Engineer: The target is an anti-sigma factor antagonist from Pseudonocardiaceae, and the site is a mostly helical patch of its surface. Our binder is a nanobody, numbered sequentially along its chain.

Target: MEDFTDAVALTAREVSAGVVVVAVAGELDMATAPLVEEYVHRRLGDASRALVLDLSGVTFLGSTGINLLISLRAACEAVGAALRLVATTKVVLHPLELTDLTDHFTIVTAVSEAS

Starting nanobody: QVQLQESGGGLVQPGGSLRLSCAASGFTFRDTYMYWVRQAPEKGLEWVSTISKWGNTTYYKESVKGRFTVSRDNAKNTLYLQMNSLKPEDAAQYYCATIVQLALPEPRIYRGQGTQVTVSS

Co-folded model of the target and the binder:
Amino acid sequence: MEDFTDAVALTAREVSAGVVVVAVAGELDMATAPLVEEYVHRRLGDASRALVLDLSGVTFLGSTGINLLISLRAACEAVGAALRLVATTKVVLHPLELTDLTDHFTIVTAVSEAS
Amino acid sequence: QVQLQESGGGLVQPGGSLRLSCAASGFTFRDTYMYWVRQAPEKGLEWVSTISKWGNTTYYKESVKGRFTVSRDNAKNTLYLQMNSLKPEDAAQYYCATIVQLALPEPRIYRGQGTQVTVSS
């Protein structure tokens, strides 16, 4: 089975000990959020210090995608890991601002700031 | 109200086995990922295992893979951790945890009080 659909592409790499970057490219909506959730949970155990969710390739962030981000922050907290977001585009930042959630996340502009 | 209660810890010799249970109530158990985490003295919280909503996918910290097995019984609202070939490094307070989204946007993290696993020679 492929790890992604036509609407979302997922990759992961460990950039330093206990810091895993998961990059998301494409749409974060009702059809794709379950795939991203499963993919992150697959790597959560490797993220002993932090999981970095790189959203720079995201082209759509709807309400389902926002709920996913909130639940992933909570999942990281539950296992003792930090969640950090790489978010640079209006596609991602604007929905977070409109919902007053920007301060609920650690948001950086590059992977190097998240490690 | 969400409740998680761990049980099954105790004192065991190296190489021994224990089976931990986590009884859950106050939420739709089958709709949540469940986690086992542990904390040893002077250490931070450490992830041990994760199980998917239906139990069809499991994940393990590398140092416990092959020795520990997580499972769940959604009919009984119970999470389990079978721990075999226990080592002194496995000694810790063990907690089950979950996330419950009662109202958007604020999911709540729940952990029980834990159960102590002690491994002594």

How do they meet?

Analyst: CDR1 and CDR2 face target E37, H41 and R42, while CDR3 lies along target N67 to A78. Framework V37 and W47 cover target V79. All structures and binding effects here are computed, presumably sensible estimates rather than measurements.

Engineer: The first trial combines Y33H and I109F. What happens?

Analyst: Binder Y33 rests against target E37 and H41, and binder I109 against target A74, E77 and A78. The pair is predicted to destabilize the complex greatly relative to the parent, the best design so far. No reliable pose emerges, so contacts cannot explain why.

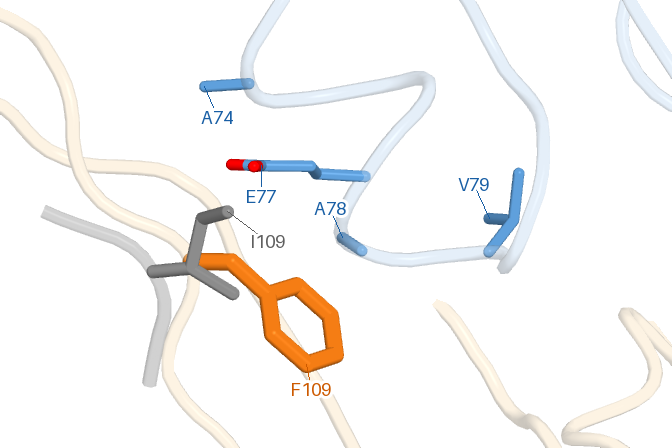
I109F is laid onto the parent's pose near target A74, E77 and A78, with the old side chain gray, the new one orange and target residues blue. The close-ups each come from a single predicted structure, whose polar contacts are dashed; the text follows the consensus of the predictions, so the two can differ.

Engineer: What about A97M with I109Y?

Analyst: Binder A97 only grazes target A78, which binder I109 also touches. The calculation strongly disfavors this variant and cannot place it confidently. Two larger side chains may crowd the same helix.

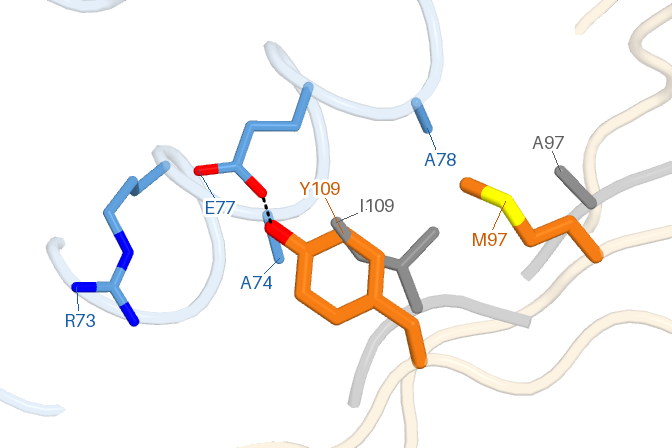
A97M and I109Y appear beside target A74, E77 and A78.

Engineer: And Y33L with E106Y?

Analyst: These replace the ring against target E37 and H41 and a salt bridge to target R73. Marked destabilization is predicted. The pose is uncertain, and either loss could be responsible.

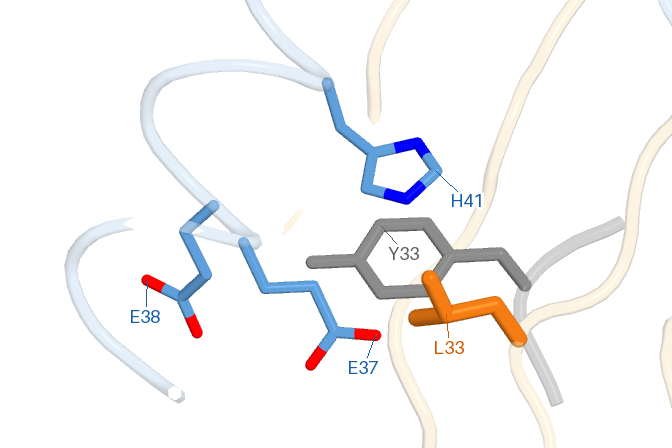
Y33L is shown with target E37, E38 and H41.

Engineer: How do Y35Q and I109H fare?

Analyst: Binder Y35 hydrogen-bonds to target H41 and touches target V79, while binder I109 meets the helix around target A78. Together the mutations are heavily disfavored. No dependable pose results, though polar replacements may suit these partly nonpolar surfaces poorly.

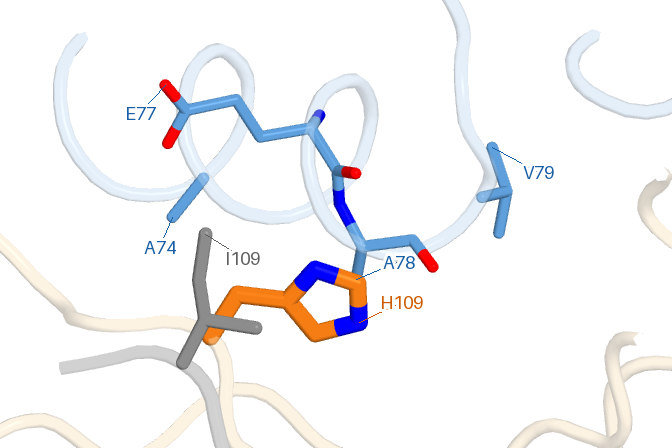
I109H is overlaid on the parent's pose by target A74, E77 and A78.

Engineer: What does Y59K do alone?

Analyst: The CDR2 tyrosine lies against target H41 and R42. Lysine is predicted to destabilize the complex severely. Its placement is unresolved, but a positive charge near target R42 is plausibly unwelcome.

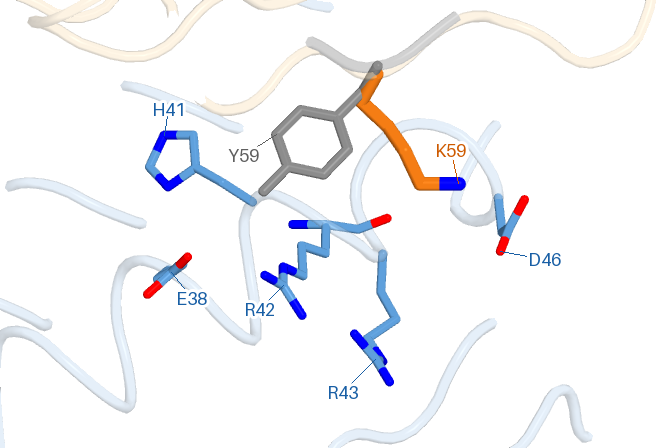
Y59K appears with target H41, R42 and R43.

Engineer: Suppose we combine I99L and I109K.

Analyst: Binder I99 covers target A74 and A75, and binder I109 shares target A74. This trial is strongly disfavored. Without a trustworthy pose, the contacts offer no explanation, and the effects of shape and charge remain entangled.

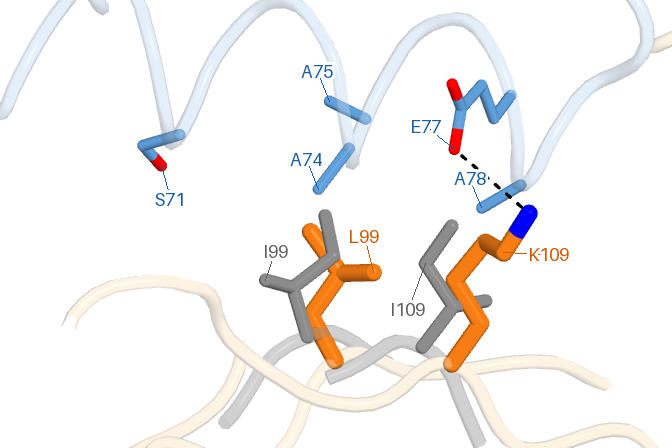
I99L and I109K are drawn with target A74, A75, E77 and A78.

Engineer: What about Y35F with Y59F?

Analyst: Both tyrosines touch target H41, and binder Y35 hydrogen-bonds to it. Removing both hydroxyls is predicted to destabilize the complex greatly. The binder has no clear placement, so lost polar interactions are only a possible cause.

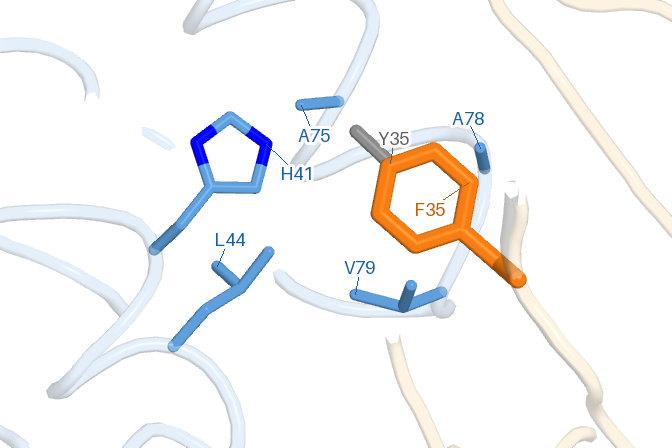
Y35F is superimposed on the parent's pose near target H41, L44 and V79.

Engineer: And Q101Y?

Analyst: This CDR3 glutamine just brushes target N67. Predicted stability is essentially unchanged, so the parent stays. Tyrosine scarcely reaches target I70 and S71, probably burying too little surface to matter.

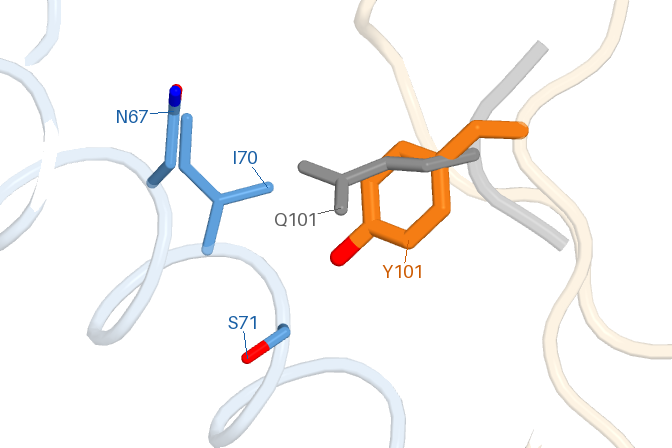
Q101Y is shown near target N67, I70 and S71.

Engineer: How does Y33L do alongside I99V?

Analyst: The tyrosine contacts target E37 and H41, and the isoleucine target A74 and A75. The calculation disfavors the pair by a wide margin, leaving the pose unsettled. Both variants containing Y33L fare badly, which suggests the ring matters, though neither isolates it.

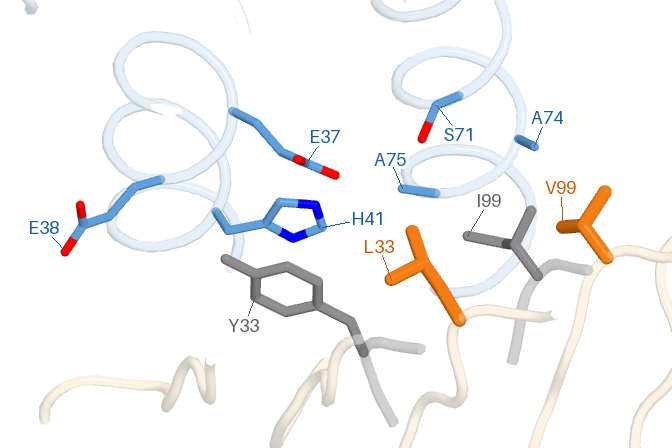
Y33L and I99V appear with target E37, H41, A74 and A75.

Engineer: What happens with Y35H and Y59D?

Analyst: The original rings share target H41 and also reach target V79 and R42, respectively. A large destabilization is predicted. There is no credible pose to inspect, but replacing both may remove too much packing around target H41.

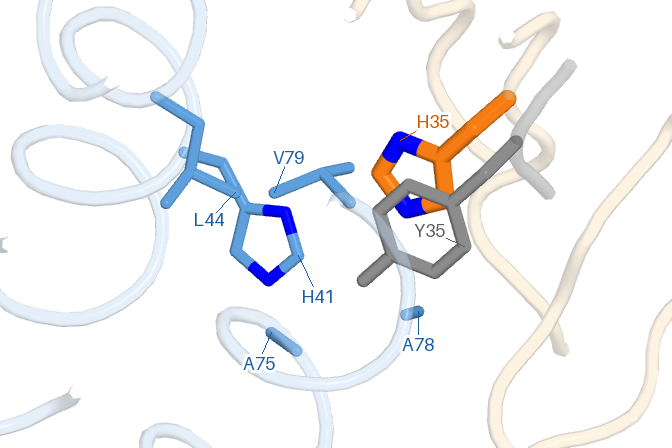
Y35H is drawn among target H41, L44 and V79.

Engineer: What about P105F?

Analyst: This CDR3 proline touches target L101. Phenylalanine is predicted to stabilize the complex greatly, and the variant becomes the parent. The new residue contacts target I66, N67, T99 and L101, and its backbone hydrogen-bonds to target N67. Binder Q101 also gains a hydrogen bond to that asparagine, and binder P107 reaches target S71. The ring probably fills a largely hydrophobic patch, while removing proline may free the backbone.

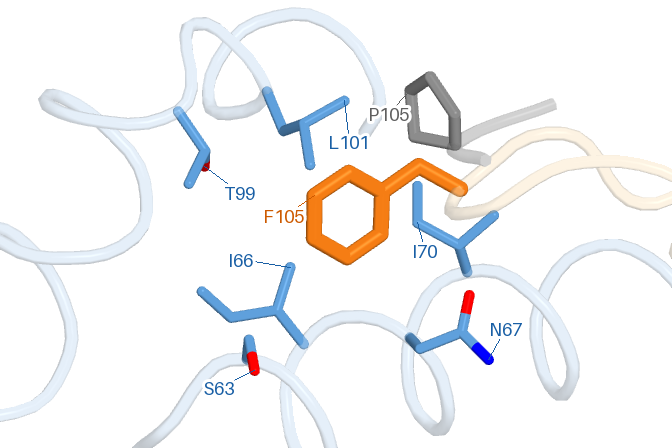
P105F is shown with target I66, N67, T99 and L101.

Engineer: From there, what do F105Q and P107H do?

Analyst: Binder F105 occupies that patch, and binder P107 lies on target I70, S71 and A74. The combination is sharply disfavored, so both residues stay. Glutamine contacts only target I70, and histidine keeps target I70 and S71. Lost aromatic packing is a likely cause, although the proline mutation may contribute.

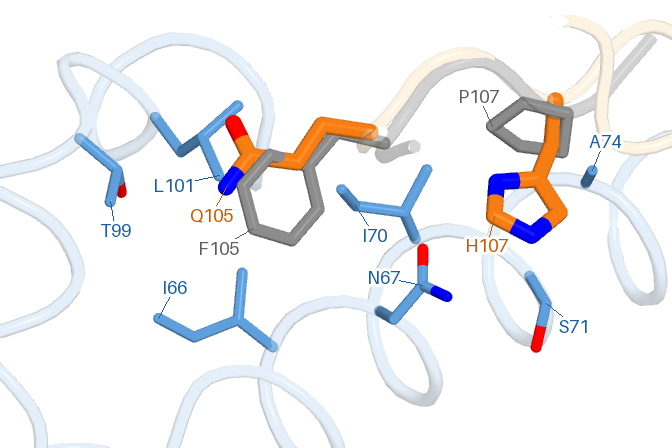
F105Q and P107H appear beside target I66, I70, S71 and L101.

Engineer: And K53R with I109A?

Analyst: Binder K53, in CDR2, forms a salt bridge with target E37, while binder I109 touches target A74, E77 and A78. The calculation favors this pair, and both carry forward. Arginine keeps the bridge, and alanine keeps target E77 and A78. Binder Y35 gains target A78, but binder F105 loses target I66, L101 and its backbone hydrogen bond. These contacts do not clearly explain the gain. Perhaps the smaller alanine lets the helix settle differently, or arginine bridges better.

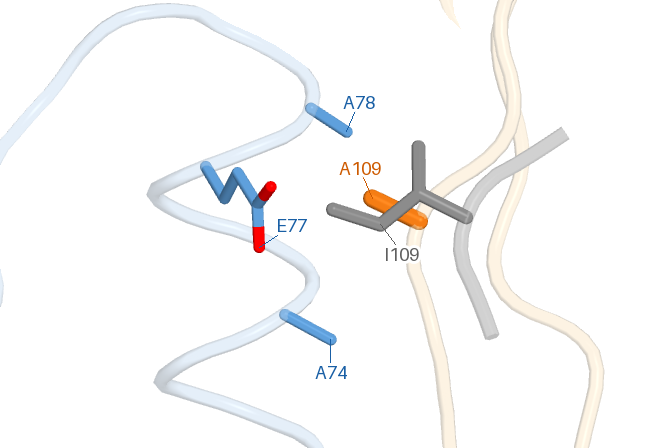
I109A is drawn against target A74, E77 and A78.

Engineer: How do Y35F and Y59D fare on this parent?

Analyst: Binder Y35 hydrogen-bonds to target H41 and touches target A78 and V79, while binder Y59 meets target H41 and R42. The calculation is about indifferent, so neither mutation is kept. Phenylalanine loses the hydrogen bond but adds target L44, and aspartate trades target H41 for a salt bridge to target R42. Binder L45, T57 and F105 also gain packing. Gains may offset losses, and this parent may be more tolerant than the starting design.

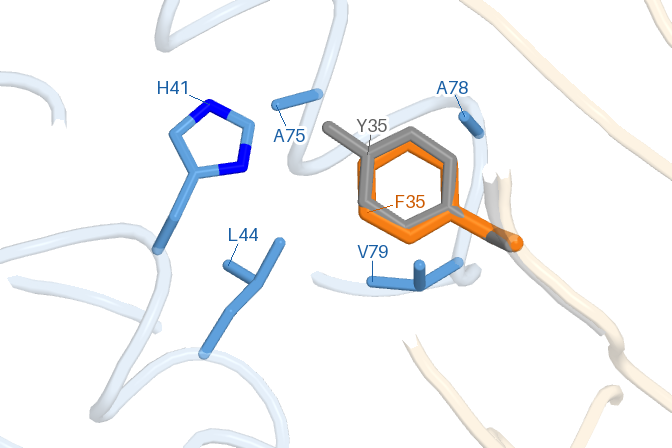
Y35F appears with target H41, L44, A78 and V79.

Engineer: What about Y33W with I99V?

Analyst: The tyrosine still sits on target E37 and H41, and the isoleucine on target A74 and A75. This pair is predicted to stabilize the complex and becomes the parent. Both positions keep their partners, and tryptophan adds target E38. Binder Y35 gains target L44, and binder F105 gains target I66 and I70. A broader ring may cover the helix better while valine suffices against the alanines, but neither is tested alone.

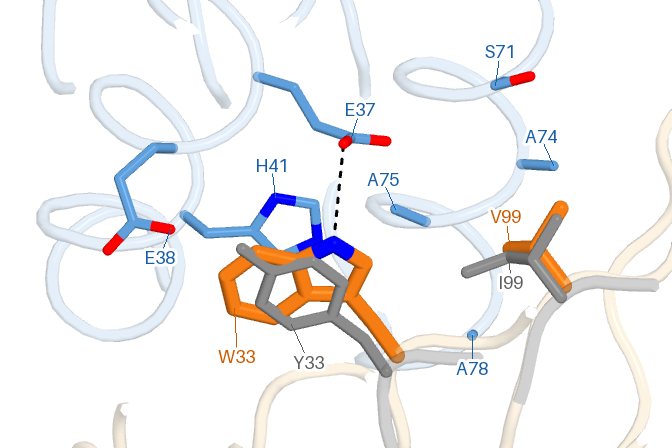
Y33W and I99V are shown with target E37, E38, H41, A74 and A75.

Engineer: And P107Y?

Analyst: The proline now rests on target I70 and S71. Predicted stability hardly moves, and the parent is retained. Tyrosine keeps those contacts and hydrogen-bonds to target N67, while binder F105 gains target S63. However, binder Q101 loses its bond to target N67, and binder W33 and L45 lose target E38 and G80, respectively. It looks like an even exchange.

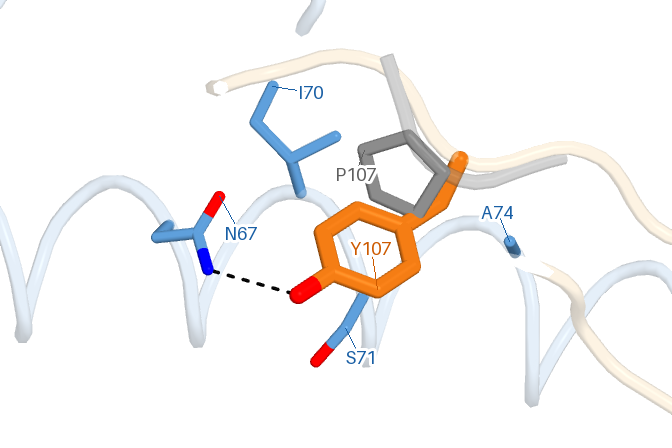
P107Y is drawn near target N67, I70 and S71.

Engineer: Which design ranks best overall?

Analyst: The one carrying Y33W, K53R, I99V, P105F and I109A, which the calculation strongly favors over the start and places with confidence.

Its sequence is: QVQLQESGGGLVQPGGSLRLSCAASGFTFRDTWMYWVRQAPEKGLEWVSTISRWGNTTYYKESVKGRFTVSRDNAKNTLYLQMNSLKPEDAAQYYCATVVQLALFEPRAYRGQGTQVTVSS

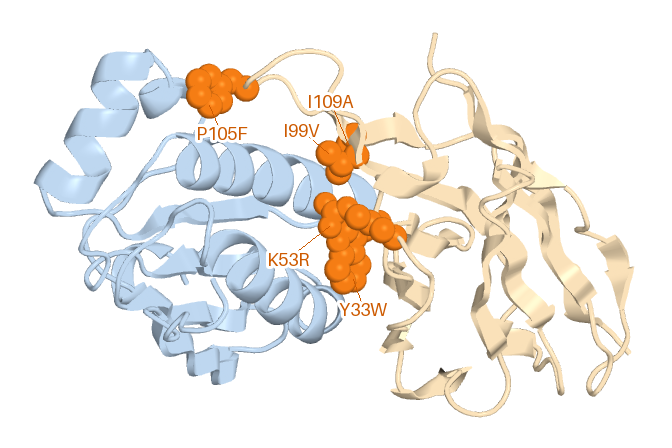
The whole final complex shows the target in pale blue and the binder in pale orange, with side chains that differ from the start as orange spheres.

Engineer: So what does this target want from a binder?

Analyst: The predictions most clearly favor phenylalanine at binder position 105, against target I66, N67, I70 and L101. Around target H41 they favor aromatic binder residues, W33, Y35 and Y59, with binder R53 pairing with target E37. Compact binder V99 and A109 suit the alanine-rich helix, although the support for 33, 53, 99 and 109 comes from paired mutations. Framework V37 and W47 supply nonpolar cover for target V79, and binder R111 hydrogen-bonds to the backbone of target E77 and A78.

On the binder, the predictions argue against lysine at 59 and, less directly, against leucine or histidine at 33, glutamine or histidine at 35, glutamine at 105, and bulky or charged residues at 109. Tyrosine at 101 or 107 brings no predicted benefit.